# Minibinder design against ribosomal protein S18-alanine N-acetyltransferase

The target is ribosomal protein S18-alanine N-acetyltransferase from Terriglobus.

Target sequence: MIVRPASAADTDDVLAMIRAVPDLPQWGREALAVTTFGVRSAGAPVRRLLVAEDGGKLAGFVQFVVLLDEAELEGMAVQRACRGQGVGRLLLQHAVEIVRADGATRFHLEVRRSNEAALQLYRSAGFVEVGARRSYYAQPVEDALLLQLSLAKNG

Starting binder: DAMFDILPRFMPRLVDRANLDDPENRRLRAEFERLMREFQETGDEEALDRALEVYPEFLERVEAQE

Modelled complex:
């Protein structure tokens, strides 16, 4: 199992995983690219996409963004056949290391209140609940929990 | 454009950390919000560029006051 930056060749497989998980933002092809806004300037956000692969087949992905001292996990998914094998943990570990190396001191995410598997994963990585958004998810309607991981204070 | 779905998610977190009794912090927040509205309403890329300059200035003040 290897975690690496996505390339253009991965885009169709990542889109397929997104479409299989309605709770994820339903991004189009353009939104999946790693982006820097124009000429990179101080304060510009950087969006990154990592994939987990095994023998050339994608097992999962994580997309996140860093803006100075803040970061946000925008989406993560693991192929159904690959669940329960630590793929989500491996993706999250790589994302945290990049976020820390980029200088962020806070890493944020939202998760469906009833998603016990994801909550267990995030809590084991040190994320703690800092709030909720009422009726954030649909089908069924459900609150989101807001989680945060604190990192090194001075980068 | 990915930038104007990202910046609005981050600014409220910075505002929540800020000492808003400081009038310069209120000015920087107001200026950021005005620039983002201008960008959203008109597509003016210069307003977005200026908002990206305001954010790190505000962050520096917030960190100094924490």
């Amino acid at each position: 199992m290897i975690v690496r930056p996505a390339s253009a060749a991965d885009t169709d497989d990542v889109l397929a995983m997104i479409r299989a998980v309605p709770d994820l933002p339903q991004w189009g092809r353009e939104a999946l690219a790693v982006t820097t806004f124009g000429v990179r300037s101080a304060g510009a956000p950087v969006r990154r996409l990592l994939v987990a692969e095994d023998g050339g087949k994608l097992a999962g992905f994580v997309q996140f963004v860093v803006l100075l001292d803040e970061a946000e996990l925008e989406g993560m998914a693991v192929q159904r056949a690959c669940r329960g094998q630590g793929v989500g943990r491996l993706l999250l570990q790589h994302a945290v290391e990049i976020v820390r190396a980029d200088g962020a001191t806070r890493f944020h995410l939202e998760v469906r209140r009833s998603n016990e598997a994801a909550l267990q994963l995030y809590r084991s990585a040190g994320f703690v609940e800092v709030g909720a958004r009422r009726s954030y998810y649909a089908q069924p309607v459900e609150d989101a929990l807001l989680l945060q991981l604190s990192l090194a204070k001075n980068g | 454009d990915a930038m104007f779905d990202i910046l609005p998610r981050f600014m409220p977190r910075l505002v929540d950390r800020a000492n808003l009794d400081d009038p310069e912090n209120r000015r920087l927040r107001a200026e950021f919000e005005r620039l983002m509205r201008e960008f959203q309403e008109t597509g003016d890329e210069e307003a977005l560029d200026r908002a990206l300059e305001v954010y790190p200035e505000f962050l520096e003040r917030v960190e100094a006051q924490e």

All structures here are generated by a model, and all effects on binding are predicted from them rather than measured.

## Binder helix 1 and the target's acidic patch

The first variant combines F10L, L48I and L52I. Binder F10, in helix 1, rests against target V65, L67, E70, A71 and E72. In helix 3, L48 has no consistent partner and L52 grazes the target loop from A42 to P45. Predicted affinity decreases sharply, so the starting design remains the incumbent, the best design so far. The variant cannot be placed reliably on the target. Losing the broad aromatic ring is a plausible cause, though the substitutions are not separated here.

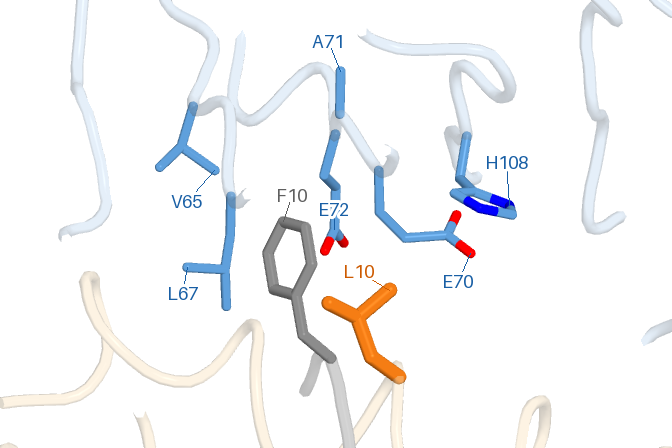
F10L beside target V65, L67, E70, A71 and E72, with the old side chain in gray, the new one in orange and target residues in blue. In every panel, a dashed line is a polar contact in that particular model; the description keeps to bonds found in a majority of the models.

R17A replaces a helix 1 arginine that forms salt bridges with target D69 and E70 and lies against target R106, despite their like charges. The variant scores far below the incumbent and is dropped. No convincing bound arrangement emerges, probably because alanine has neither the charge nor the reach to engage those carboxylates.

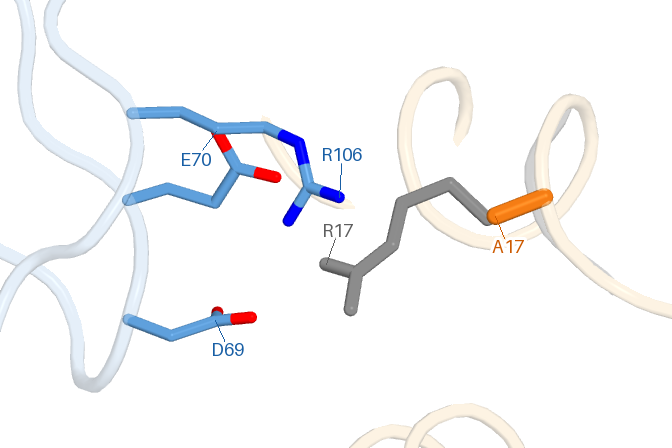
R17A, overlaid on the earlier design's pose, with target D69, E70 and R106.

Next come R9Q, R17K and L59F together. Binder R9 pairs with target E72 and E74 near target R47, R17 pairs with target D69 and E70, and L59 in helix 3 touches target L68 and D69. The calculation strongly disfavors the combination, and its placement is uncertain. Glutamine removes a charge and lysine offers fewer hydrogen bonds than arginine, so weakened salt bridges may be responsible.

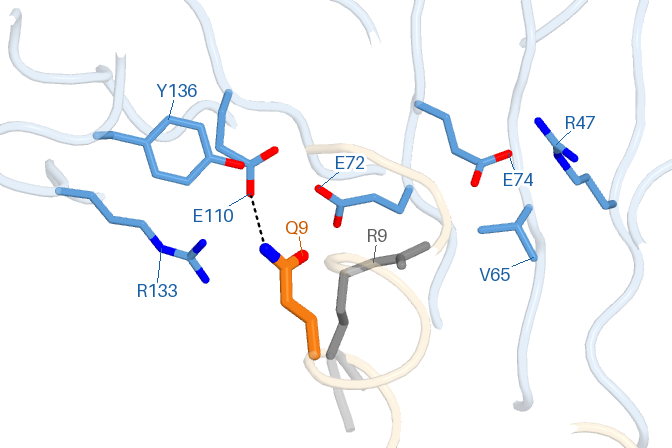
R9Q among target residues including R47, E72 and E74.

Another variant carries M3A, R9H and R17S, changing the same arginines along with binder M3, which contacts target F37 and P45. It is expected to be a much weaker binder, and the starting design stays. There is no dependable complex to inspect, but helix 1 has presumably lost too much of the positive charge that complements the acidic patch.

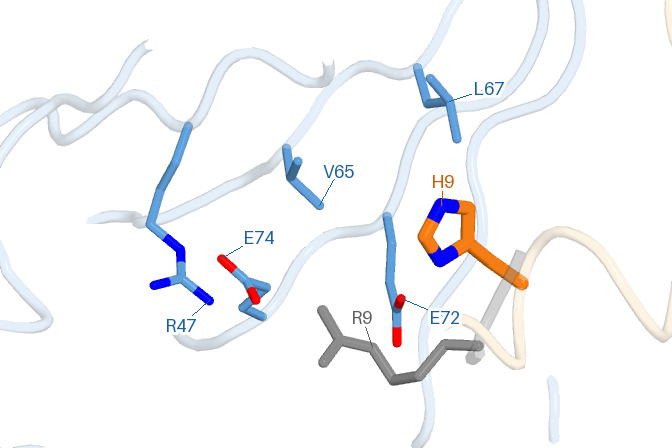
R9H, superimposed on the earlier design's pose, near target R47, E72 and E74.

## The target surface from V65 to E72

L59W alone changes the binder leucine lying against target L68 and D69. Predicted affinity increases greatly, and this variant becomes the incumbent. Tryptophan keeps that packing and adds a hydrogen bond to target D69, suggesting that a large ring with a polar donor suits this partly hydrophobic, partly acidic loop. Elsewhere, binder E63 gains a salt bridge to target K153, while binder D5 loses its bridge to target R47.

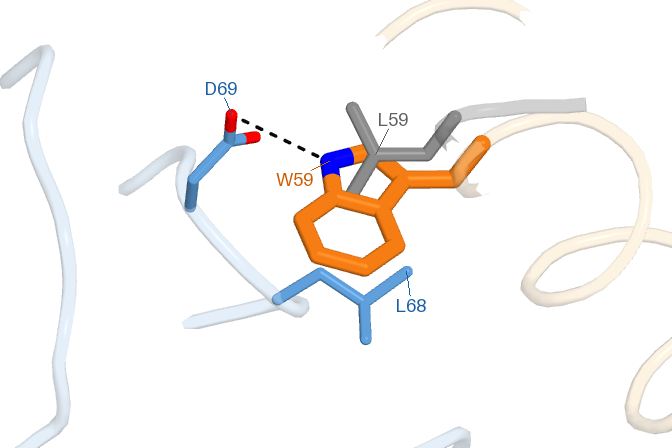
L59W next to target L68 and D69.

I6V and R17Q alter the binder isoleucine that sits on target P45 and V65 and the arginine paired with target D69 and E70. The pair scores far below the incumbent and is not kept. Valine retains the same partners, whereas glutamine only brushes target E70 and R106, which makes the lost salt bridges the likelier cause.

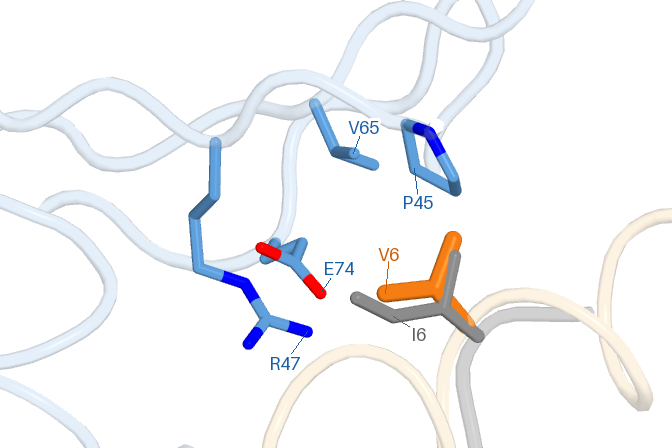
I6V with target P45, R47, V65 and E74.

F10L is now tried by itself, at the binder position covering target V65, L67 and E70 through E72. The result is expected to bind much more weakly, and F10 stays. The complex is again poorly defined. Since leucine is also hydrophobic, the site seems to need the size or flat shape of phenylalanine.

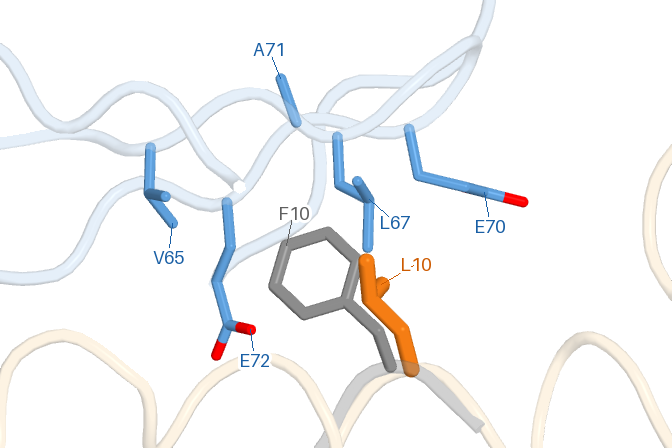
F10L against target V65, L67, E70, A71 and E72.

## The interface edges and target F37 to R47

D1F and L52D change the binder's first residue, which has no regular partner, and the leucine now touching target A44. This variant is heavily disfavored by the calculation and is set aside. Binder F1 reaches target V34 and binder D5 regains target R47, but D52 makes no lasting contact and binder L7 leaves target P45. Placing a charge beside a nonpolar loop may cost more than the new contacts return.

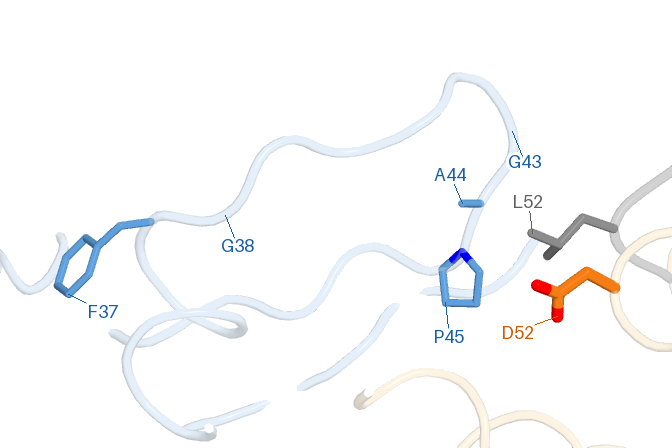
L52D near target F37, G43, A44 and P45.

M3Y and P56I act on binder residues that lie against target P45 and G43, respectively. The variant scores above the incumbent and replaces it. Both new side chains keep the old partners, the bridge from binder D5 to target R47 returns, and binder R9 loses its packing against target E72. These contacts do not clearly explain the gain, though removing a proline may steady helix 3.

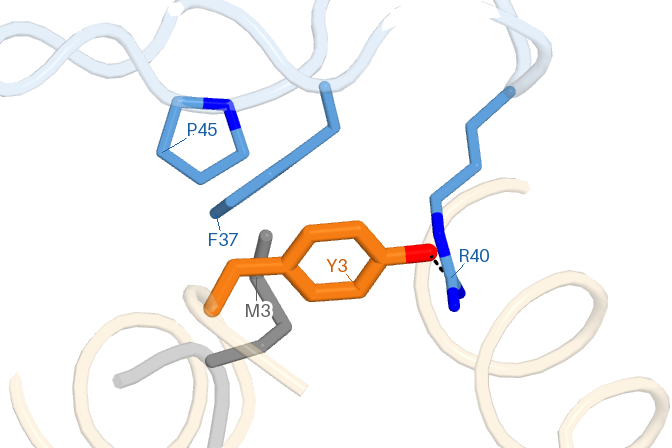
M3Y beside target F37, R40 and P45.

Y3H comes paired with E66R. Binder Y3 leans on target P45, and the C-terminal E66 forms a salt bridge with target R106. Predicted affinity decreases, so neither is retained. Histidine still touches the proline, but R66 puts a positive charge next to target R106, and that switch from attraction to repulsion is the probable cost.

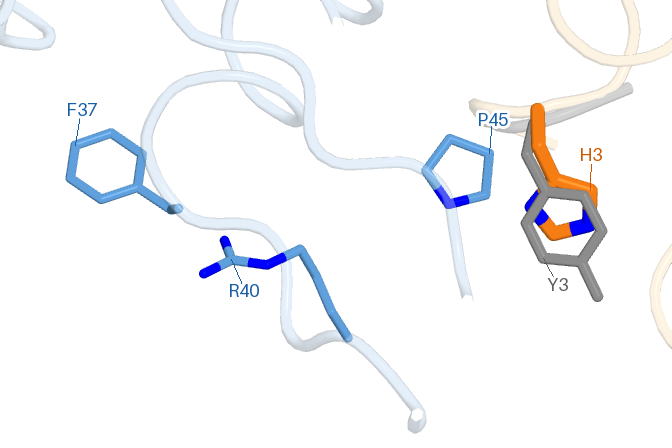
Y3H with target F37, R40 and P45.

D5R reverses the charge of a binder residue that pairs with target R47 and sits near the acidic target E74. The variant is expected to be a weaker binder, leaving the incumbent in place. R5 finds no stable partner, binder R9 shifts from target E74 to E110, and binder R13 loses its own bridge to E110. The added arginine may be unsettling its neighbors' charge pairing.

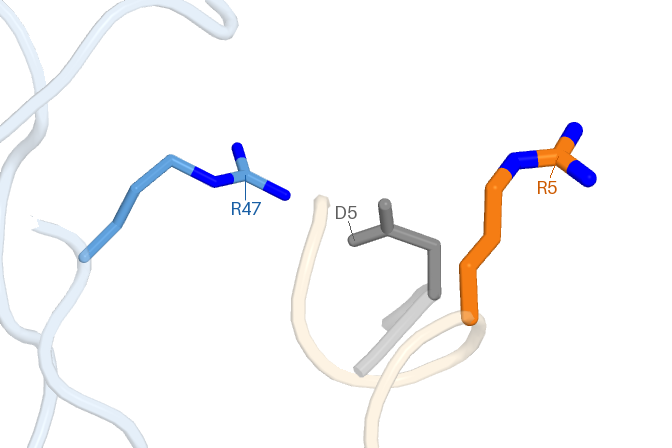
D5R and target R47.

The next variant joins D5G, W59Y and E63R. Binder D5 bridges to target R47, W59 contacts target L68 and D69, and E63 lies close to the like-charged D69. The calculation favors this set, which becomes the incumbent. Glycine gives up the bridge, tyrosine preserves both packing and hydrogen bond, and R63 forms a salt bridge with target D69. Binder R9 also settles back against target E72. Turning repulsion into attraction at position 63 is a reasonable explanation, although no variant isolates it.

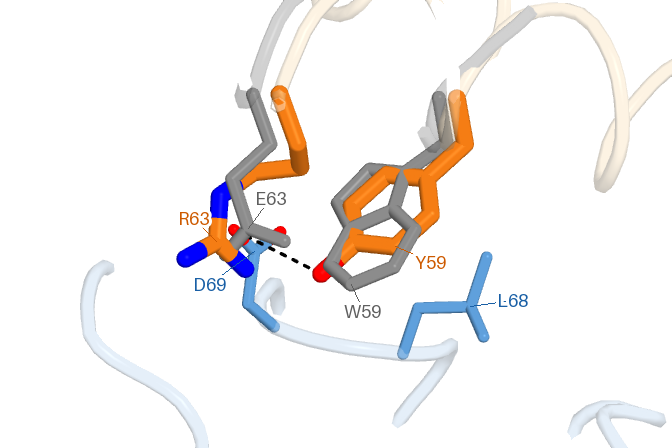
W59Y and E63R alongside target L68 and D69.

A2E is combined with the reversions Y3M and Y59W. Binder A2 only skims target F37, Y3 now touches target R40, A44 and P45, and Y59 holds target L68 and D69. Predicted affinity increases, and all three are carried forward. E2 lies against target A31 and F37 and forms a salt bridge with target R47. M3 keeps only target P45, W59 matches the tyrosine's contacts, and binder E45 loses a bridge to target R40. The glutamate's new contacts may account for the gain, but the reversions could contribute.

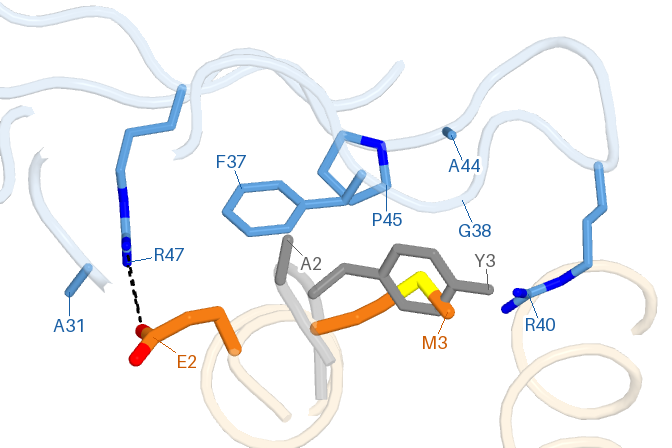
Y3M and A2E among target A31, F37, R40, A44, P45 and R47.

## The target strands beneath binder helix 1

F10M, L52Y and I56V change the binder's central phenylalanine, which covers target V65, L67 and E70 through E72, and the residues on target A44 and G43. The variant scores far below the incumbent and is discarded. M10 no longer reaches target V65, and V56 only grazes target L68. Y52 gains a hydrogen bond to the backbone of target G43 and touches target P45 and L67, while binder R13 trades packing on target E72 for a hydrogen bond to target H108. The additions apparently fail to offset poorer packing elsewhere.

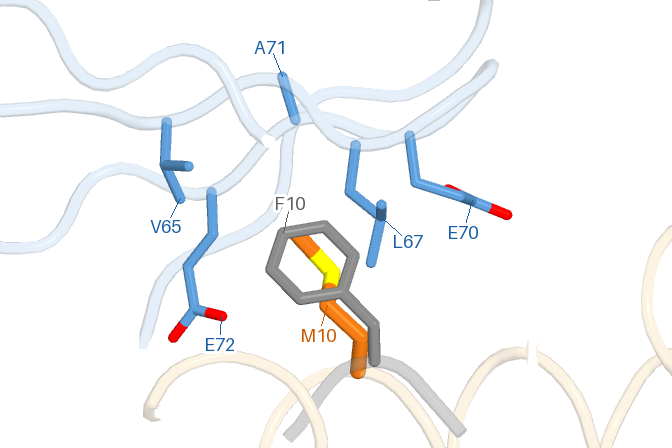
F10M over target V65, L67, E70, A71 and E72.

I6V is tried with R17N, again altering the contacts with target P45 and V65 and the bridges to target D69 and E70. Predicted affinity falls steeply, and the incumbent holds. Valine keeps its partners, but asparagine makes only a glancing contact with target R106. New salt bridges from binder D1 to target R40 and from binder R63 to target E70 seem unable to replace those of R17.

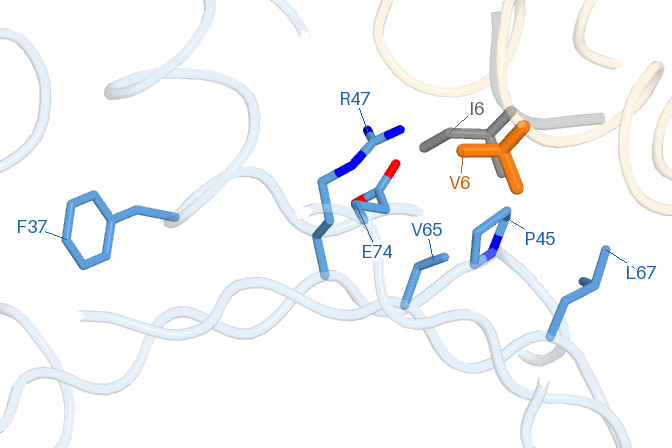
I6V near target F37, P45, R47 and V65.

R9L and W59K replace the arginine paired with target E72 and E74 and the tryptophan on target L68 and D69. The calculation strongly disfavors them, so both are dropped. No trustworthy binding geometry is found. Losing salt bridges on one helix and aromatic packing on the other could each contribute.

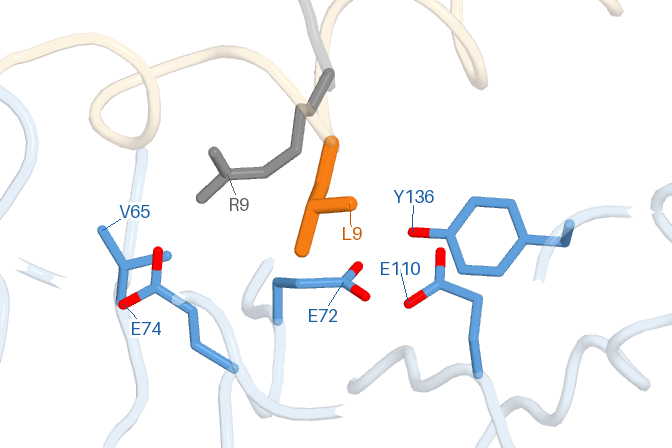
R9L with target V65, E72, E74 and E110.

R17P puts proline in place of the binder arginine that bridges to target D69 and E70. This variant is expected to be a far weaker binder and is not adopted. Its position on the target is unresolved. Proline removes the charge and may also distort helix 1.

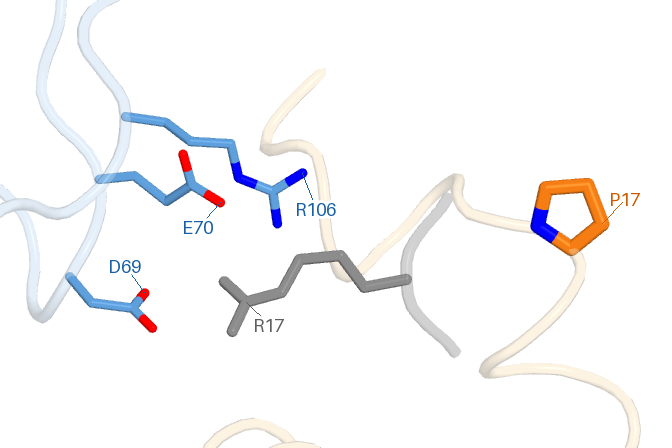
R17P, laid over the earlier design's pose, beside target D69, E70 and R106.

I6M accompanies R13K. Binder I6 sits on target P45 and V65, while R13 lies against target E72 and H108 and forms salt bridges with E72 and E110. The variant scores far below the incumbent. Methionine extends its contacts to target F37 and R47, but lysine keeps only the contact with target H108. The lost bridges suggest that positive charge alone cannot stand in for arginine here, although methionine may share the blame.

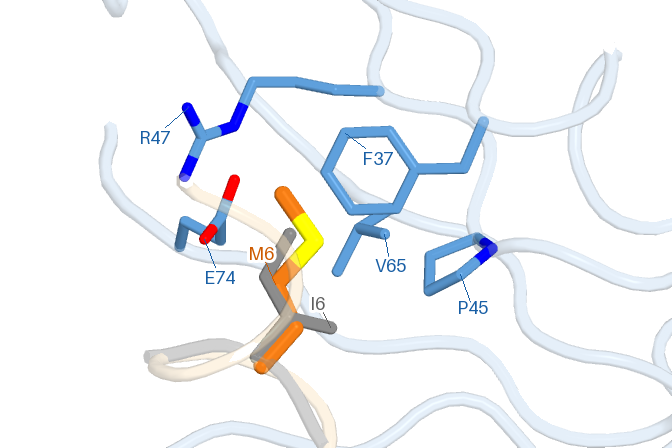
I6M among target F37, P45, R47 and V65.

## The whole interface

The best design overall is the incumbent established by A2E, Y3M and Y59W. It differs from the start by A2E, D5G, P56I, L59W and E63R, has a confidently modelled interface, and is expected to be a much stronger binder.

Final binder: DEMFGILPRFMPRLVDRANLDDPENRRLRAEFERLMREFQETGDEEALDRALEVYIEFWERVRAQE

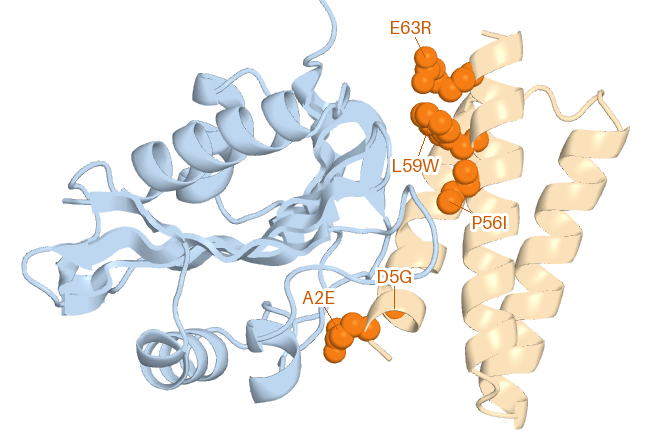
The final complex, with the target in pale blue, the binder in pale orange and side chains that differ from the start as orange spheres.

The predictions favor a binder whose helix 1 presents phenylalanine at position 10 to the surface around target V65 and L67, with arginines at 9, 13 and 17 facing target D69, E70, E72, E74 and E110. Single substitutions support F10 and R17, whereas the case for R9, R13 and the hydrophobic I6 rests on combined changes.

On helix 3, the clearest predicted gain is tryptophan at 59, an aromatic side chain that covers target L68 and donates a hydrogen bond to target D69. Favored combinations also put arginine at binder position 63 near target D69, isoleucine at 56 against target G43, and glutamate at 2 near target R47.

The calculations argue against shortening or neutralizing the helix 1 arginines and against replacing F10 with a nonaromatic residue. They also disfavor arginine at binder position 5 and, less certainly, arginine at 66 or aspartate at 52. Extra peripheral contacts do not restore predicted affinity in variants that give up central packing or salt bridges.